User: A tyrosine sits on a loop of this target, an OB domain-containing protein from the Parcubacteria group, beside two lysines. How does a 68-residue minibinder engage that site?

Target: MKHIGETASVRGVLVDAYTSASGTVFLDFCKNYKTCPFSGVIFADDAEQFGDLSRYAGTSITLTGKIVSYEGRAEIVLSSPSQLSQ

Starting binder: SREARKAFQRAADYVDHRVHQDGFTAAEKDELRRFIEALMRIVEENPERMEEHREQLKELLARLDALN

A model of the two together, with the target as the first chain:
């Protein structure tokens, strides 16, 4: 359910919470990039607000926010913990 | 800082994320390598402002090459 430019809620089982070298966190719902067309993204400046996101691994979560496209993949950028619910 | 720096950081994080994932064909791997190398050239042309990214990009190239 991805509508570029629209605010939406996307629900799935969190497979991985990966932190880049710069501190950006990627929330992924599958392991293979070809089958994973969507990610949650938390930029480093906002990541500390969320605490340890690996605690959600293996659980179903809902991400709410504007769906944007980056390099052919859909993303919801999270800037507040209110955008993430179980 | 400047919009150009934010765009560069986003591109570096994109590559970091992509290299973390699996499932590349040889052609996709080559395309990603060229993208990383393009980012490396930007760092080399702007060492005083972009040097912090050099180690990240070098590590990403090494990780990409290990995905055989």
């Amino acid at each position: 359910m991805k509508h570029i430019g629209e605010t939406a809620s996307v629900r799935g089982v969190l497979v991985d919470a990966y932190t880049s070298a710069s501190g950006t966190v990627f929330l992924d719902f599958c392991k293979n990039y070809k089958t994973c067309p969507f990610s949650g993204v938390i930029f480093a400046d906002d990541a500390e607000q969320f605490g340890d996101l690996s605690r959600y691994a293996g659980t179903s979560i809902t991400l709410t926010g504007k769906i944007v496209s980056y390099e052919g993949r859909a993303e919801i950028v999270l800037s507040s913990p209110s955008q993430l619910s179980q | 800082s400047r919009e150009a720096r934010k765009a560069f950081q986003r591109a570096a994080d994109y590559v970091d994320h992509r290299v973390h994932q699996d499932g590349f064909t040889a052609a996709e791997k080559d395309e990603l390598r060229r993208f990383i190398e393009a980012l490396m050239r930007i760092v080399e042309e702007n060492p005083e402002r972009m040097e912090e990214h050099r180690e990240q990009l070098k590590e990403l190239l090494a990780r990409l090459d290990a995905l055989n």

Advisor: All structures and outcomes here are computed, not measured. The binder's first helix lies across the target's strands, and the following loop meets that tyrosine, Tyr33. Mutated residues are always the binder's, and the residues they contact are the target's.

User: The first trial puts isoleucine in place of Val19 (first helix) and arginine in place of Glu31 (second helix). Neither original residue steadily touches the target. Which direction does binding move?

Advisor: Upward, by prediction, so this becomes the current lead. Neither new residue makes steady contact either, leaving the gain unexplained.

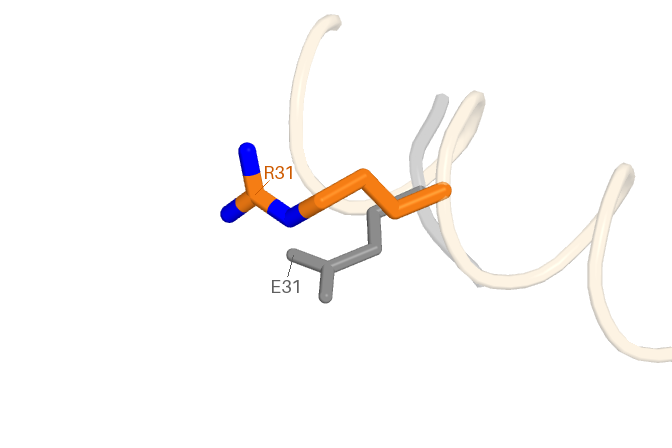
Arginine in place of Glu31, with no target residue near enough to draw; close-ups show old side chains gray, new ones orange and target residues blue. Only one of the repeated predictions is pictured each time, with dashes for its possible hydrogen bonds; only those that persist from model to model count as bonds in the text.

User: Next come asparagine in place of Asp16, which hydrogen-bonds to target Tyr18 and the Ala21 backbone, and proline in place of Arg18, which rests against Tyr33. How does the interaction change?

Advisor: It is predicted to diminish sharply, with no reliable binding arrangement. Proline probably disrupts the first helix, though asparagine may contribute.

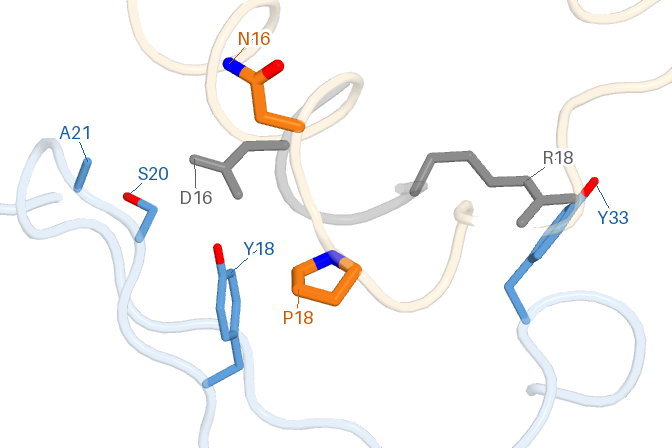
Asparagine at 16 and proline at 18, with target Tyr18, Ser20, Ala21 and Tyr33.

User: Tyr14, on the same helix, packs against target Tyr70 and Glu71. Would isoleucine in place of Tyr14 mature affinity?

Advisor: No, it erodes predicted affinity. Isoleucine keeps Tyr70 and gains Phe26 but loses Glu71, and binder Ala11 loses its backbone hydrogen bond to Tyr70. The longer, flat ring may fit better.

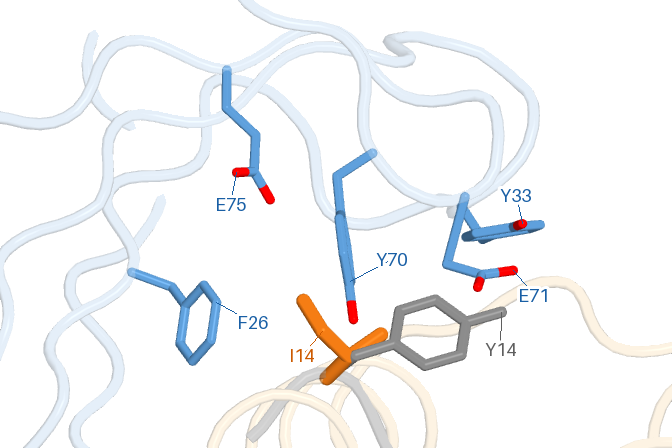
Isoleucine at 14, with target Phe26, Tyr70 and Glu71.

User: Arg10 lies against target Phe43 and Tyr70 and forms a salt bridge with Glu75. Is glycine in place of Arg10, with leucine in place of Arg18 beside Tyr33, a downgrade?

Advisor: Yes, a large predicted downgrade, with no convincing complex. Glycine cannot supply that packing or charge and tends to loosen helices, but leucine's share is unknown.

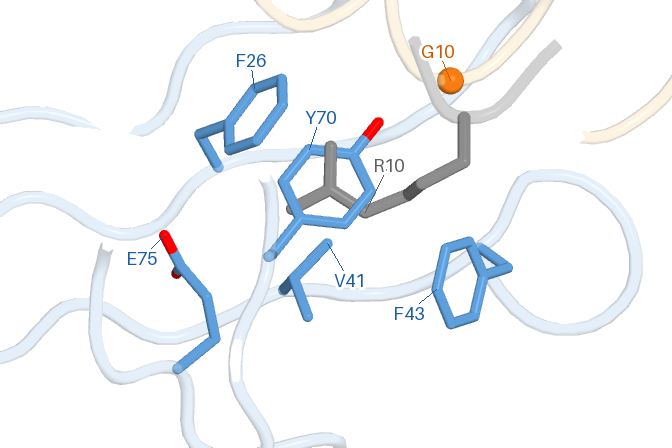
Glycine at 10, with target Phe43, Tyr70 and Glu75.

User: Asp13 hydrogen-bonds to target Ser20, Ser22 and Thr24, while the binder's loop residue Asp22 has no steady contact. Do threonine in place of Asp13 and serine in place of Asp22 weaken binding?

Advisor: Yes, modelled binding is weaker. Of those hydrogen bonds, threonine keeps only the one to Ser22. A carboxylate probably suits three clustered hydroxyls better, though the loop mutation could also matter.

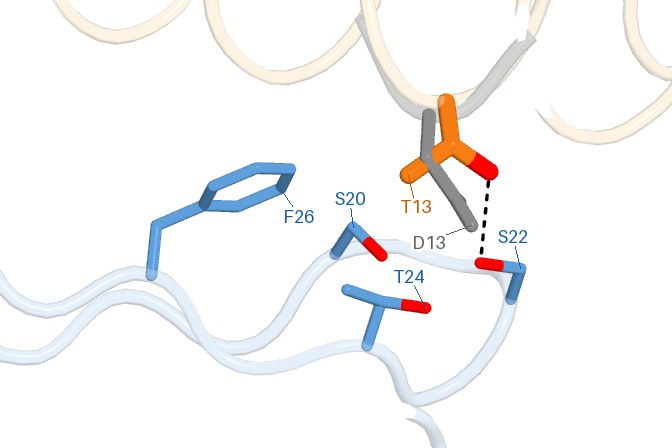
Threonine at 13, with target Ser20, Ser22, Thr24 and Phe26.

User: Which way does binding move with methionine in place of Asp16, the hydrogen-bond partner of target Tyr18 and Ala21?

Advisor: Downward, in the prediction. Methionine lies against Tyr18, Ser20 and Ala21 without either hydrogen bond, and binder Arg63 loses its own bond to Tyr18. Packing alone apparently cannot replace those polar links.

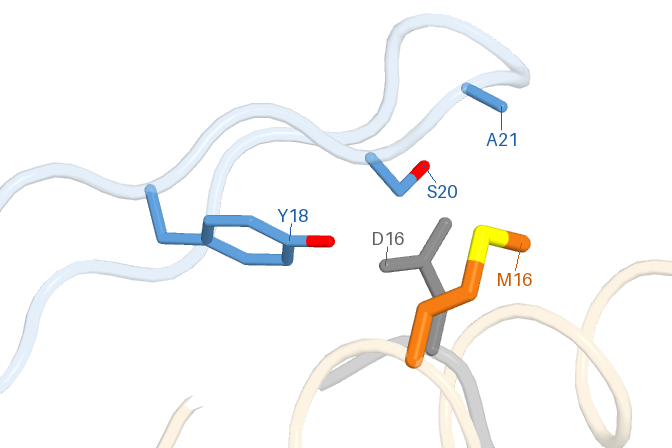
Methionine at 16, with target Tyr18, Ser20 and Ala21.

User: Take asparagine in place of Asp13, at the hydroxyl cluster, and tyrosine in place of Arg18, against target Tyr33. What happens to the interaction?

Advisor: It is expected to diminish greatly, and no dependable placement emerges. Asparagine trades an accepting oxygen for a donor group, which may upset the cluster, but both mutations remove a charge and either could be responsible.

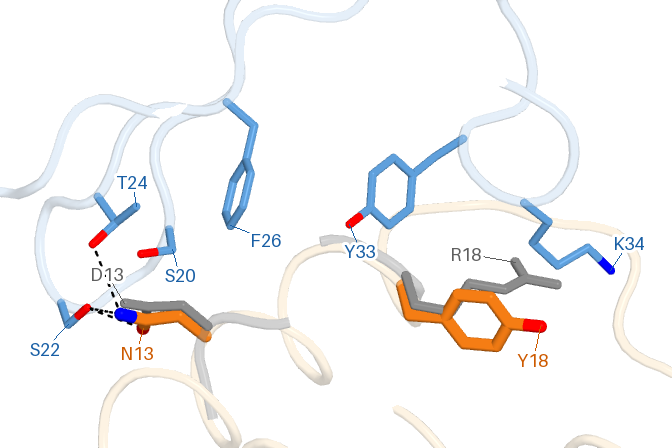
Asparagine at 13 and tyrosine at 18, with target Ser20, Ser22, Thr24 and Tyr33.

User: In the binder's loop, Gln21 hydrogen-bonds to target Asp28 and touches Tyr33. Would leucine in place of Gln21 be affinity-maturing?

Advisor: Yes, it matures predicted affinity and joins the current lead. Leucine gives up the hydrogen bond but nestles against Lys31 and Tyr33, while binder Asp22 gains a backbone bond to Lys31. A compact nonpolar group likely suits the ring and the lysine's hydrocarbon stem.

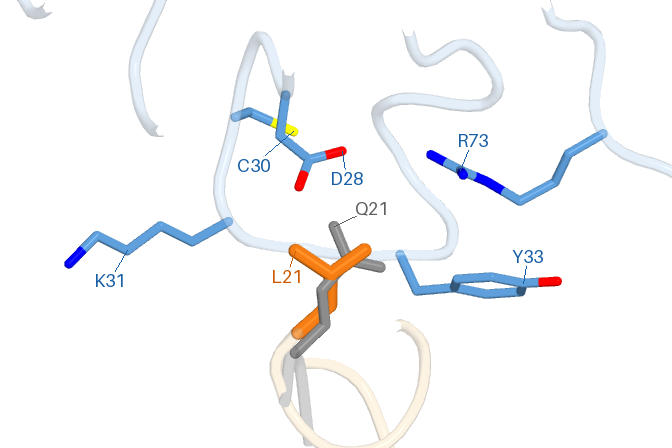
Leucine at 21, with target Asp28, Lys31 and Tyr33.

User: Asp13 and Asp16 both hydrogen-bond to the target stretch from Tyr18 to Thr24. Should tyrosine in place of Asp13, with valine in place of Asp16, count as a downgrade?

Advisor: Yes, a severe one by prediction, without a credible docking position. Losing both carboxylates probably dismantles the network, and tyrosine may crowd the site.

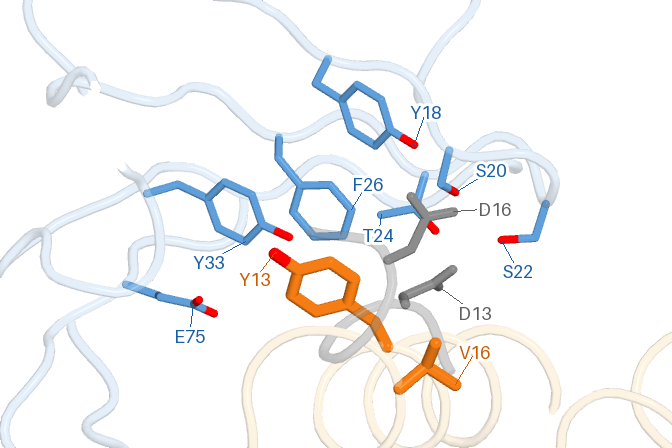
Tyrosine at 13 and valine at 16, with target Tyr18, Ser20, Ser22 and Thr24.

User: Arg18 touches target Tyr33, and Leu21 touches both Tyr33 and Lys31. Do lysine in place of Arg18 and phenylalanine in place of Leu21 make a weaker binder?

Advisor: Yes, a much weaker one, as computed. Both still meet Tyr33, and phenylalanine keeps Lys31 while adding Asp28 and Cys36, so the contacts don't explain the drop.

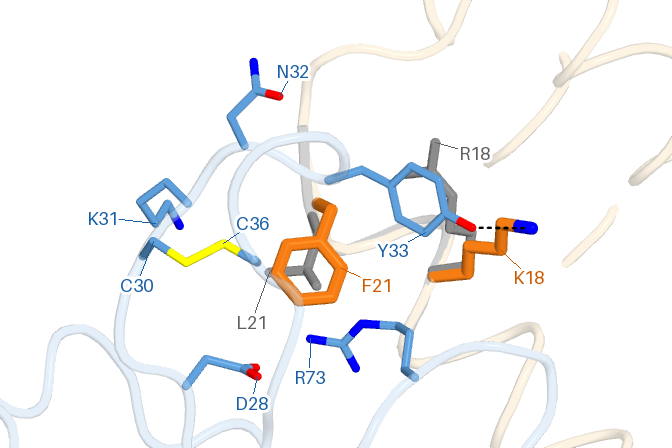
Lysine at 18 and phenylalanine at 21, with target Asp28, Lys31, Tyr33 and Cys36.

User: Where does binding go with leucine in place of Tyr14, which meets target Tyr70 and Glu71, and methionine in place of Leu21, which meets Lys31 and Tyr33?

Advisor: Predicted binding goes down. Both keep their partners and methionine adds Asp28 and Cys36, but binder Gly23 loses its backbone bond to Lys34. Losing the ring or gaining a flexible chain might be the cost.

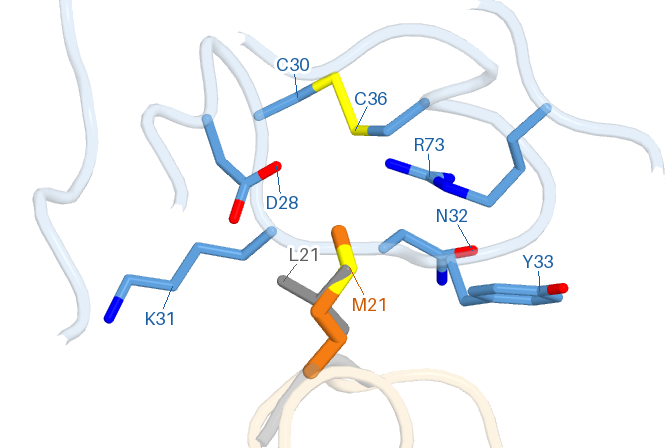
Methionine at 21, with target Asp28, Lys31, Tyr33 and Cys36.

User: Consider glutamine in place of Leu21, beside target Lys31 and Tyr33, and isoleucine in place of Gln56, which grazes Ala21 and Ser22 from the third helix. How is the interaction altered?

Advisor: The modelled interaction is diminished. Glutamine keeps only Tyr33, the backbone bond to Lys31 disappears, and isoleucine just brushes Ala21. Undoing leucine's packing is the likelier cause.

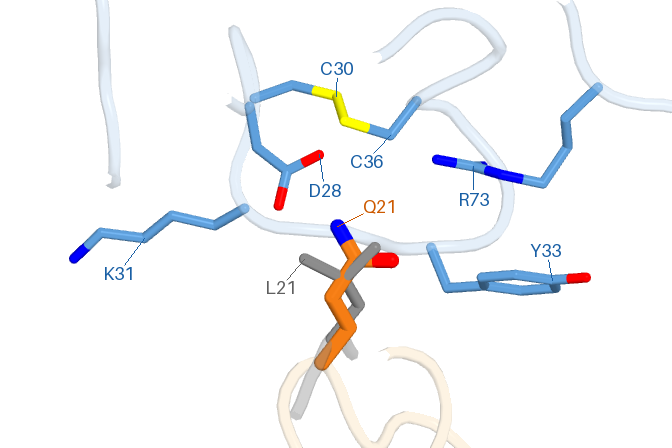
Glutamine at 21, with target Lys31 and Tyr33.

User: Would serine in place of Asp16, which meets target Tyr18, Ser20 and Ala21, mature affinity alongside tyrosine in place of Arg18, next to Tyr33?

Advisor: No, predicted affinity erodes heavily. Serine keeps only the Tyr18 hydrogen bond, perhaps being too short for the rest. Tyrosine still touches Tyr33, yet may share the blame.

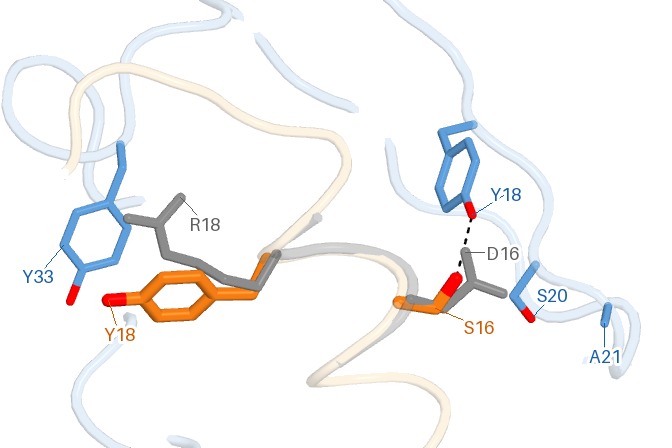
Serine at 16 and tyrosine at 18, with target Tyr18, Ser20, Ala21 and Tyr33.

User: On the first helix, Ala11 grazes target Tyr70, while His17 lies against Phe26 and hydrogen-bonds to Asp28. Is isoleucine in place of Ala11, with aspartate in place of His17, a downgrade?

Advisor: Yes, a steep predicted downgrade, with no trustworthy bound structure. Aspartate would plausibly repel Asp28, although isoleucine is not tested separately.

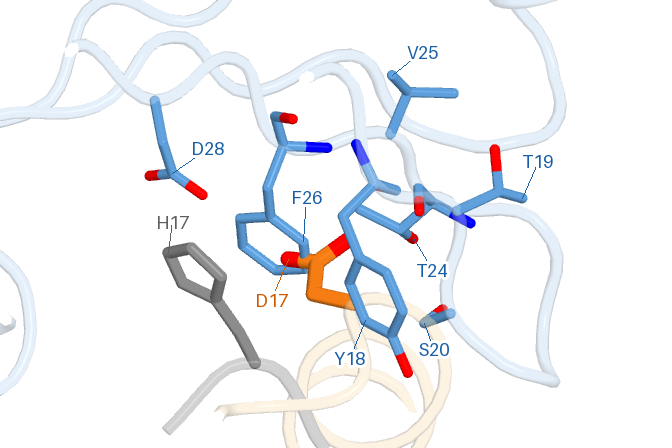
Aspartate at 17, laid onto the earlier design's pose, with target Phe26 and Asp28.

User: Ala11 only skims target Tyr70, and Ala12 has no steady contact. Do arginine in place of Ala11 and methionine in place of Ala12 weaken binding?

Advisor: No, predicted binding is stronger, and both join the current lead. Arginine still only skims Tyr70 and methionine has no steady partner, so the contacts offer no explanation.

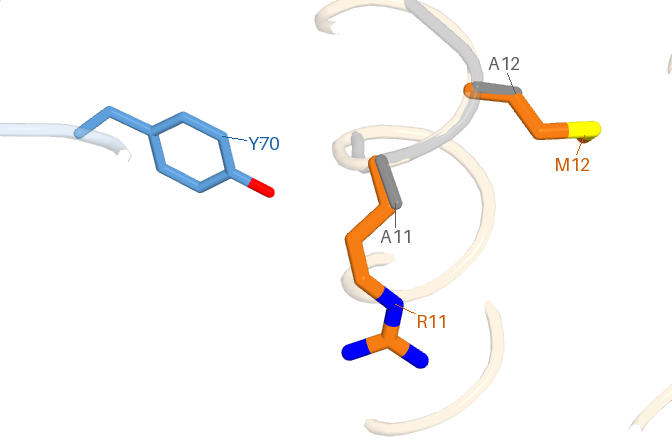
Arginine at 11 and methionine at 12, with target Tyr70.

User: Leu21 now touches target Asp28, Lys31 and Tyr33, while Ala26, on the second helix, has no steady contact. Which way does binding move with glutamine in place of Leu21 and proline in place of Ala26?

Advisor: Downward, as modelled. Glutamine retains only Tyr33, and binder Asp22 loses its backbone bonds to Lys31 and Tyr33. Leucine may steady that loop, though proline could also disturb it.

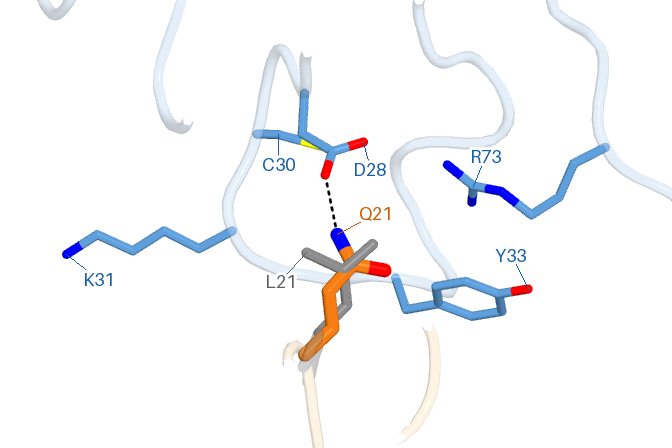
Glutamine at 21, with target Asp28, Lys31 and Tyr33.

User: Which design is best overall?

Advisor: The one carrying Arg11, Met12, Ile19, Leu21 and Arg31. It is predicted to bind far better than the start, with a confidently modelled interface.

Final binder: SREARKAFQRRMDYVDHRIHLDGFTAAEKDRLRRFIEALMRIVEENPERMEEHREQLKELLARLDALN

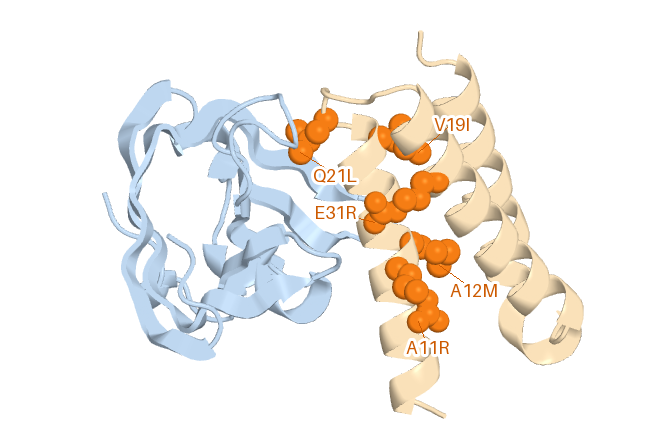
The final complex, with the target pale blue, the binder pale orange and the mutated side chains as orange spheres.

User: What does this target want from a binder?

Advisor: The predictions favor a helix presenting Asp13 to the target's hydroxyl cluster and Asp16 to its Tyr18 and Ala21 backbone. Around them, they favor positively charged Arg10 by Glu75, aromatic Tyr14 on Tyr70, His17 by Phe26 and Asp28, and Arg18 on Tyr33, though positions 10, 17 and 18 change only in paired mutations. In the binder's loop, they favor compact, nonpolar Leu21, with the neighboring backbone bonding to the target's loop.

They disfavor replacing either helix aspartate, putting proline or glycine in that helix, placing an acid opposite target Asp28, and enlarging position 21 simply to add contacts.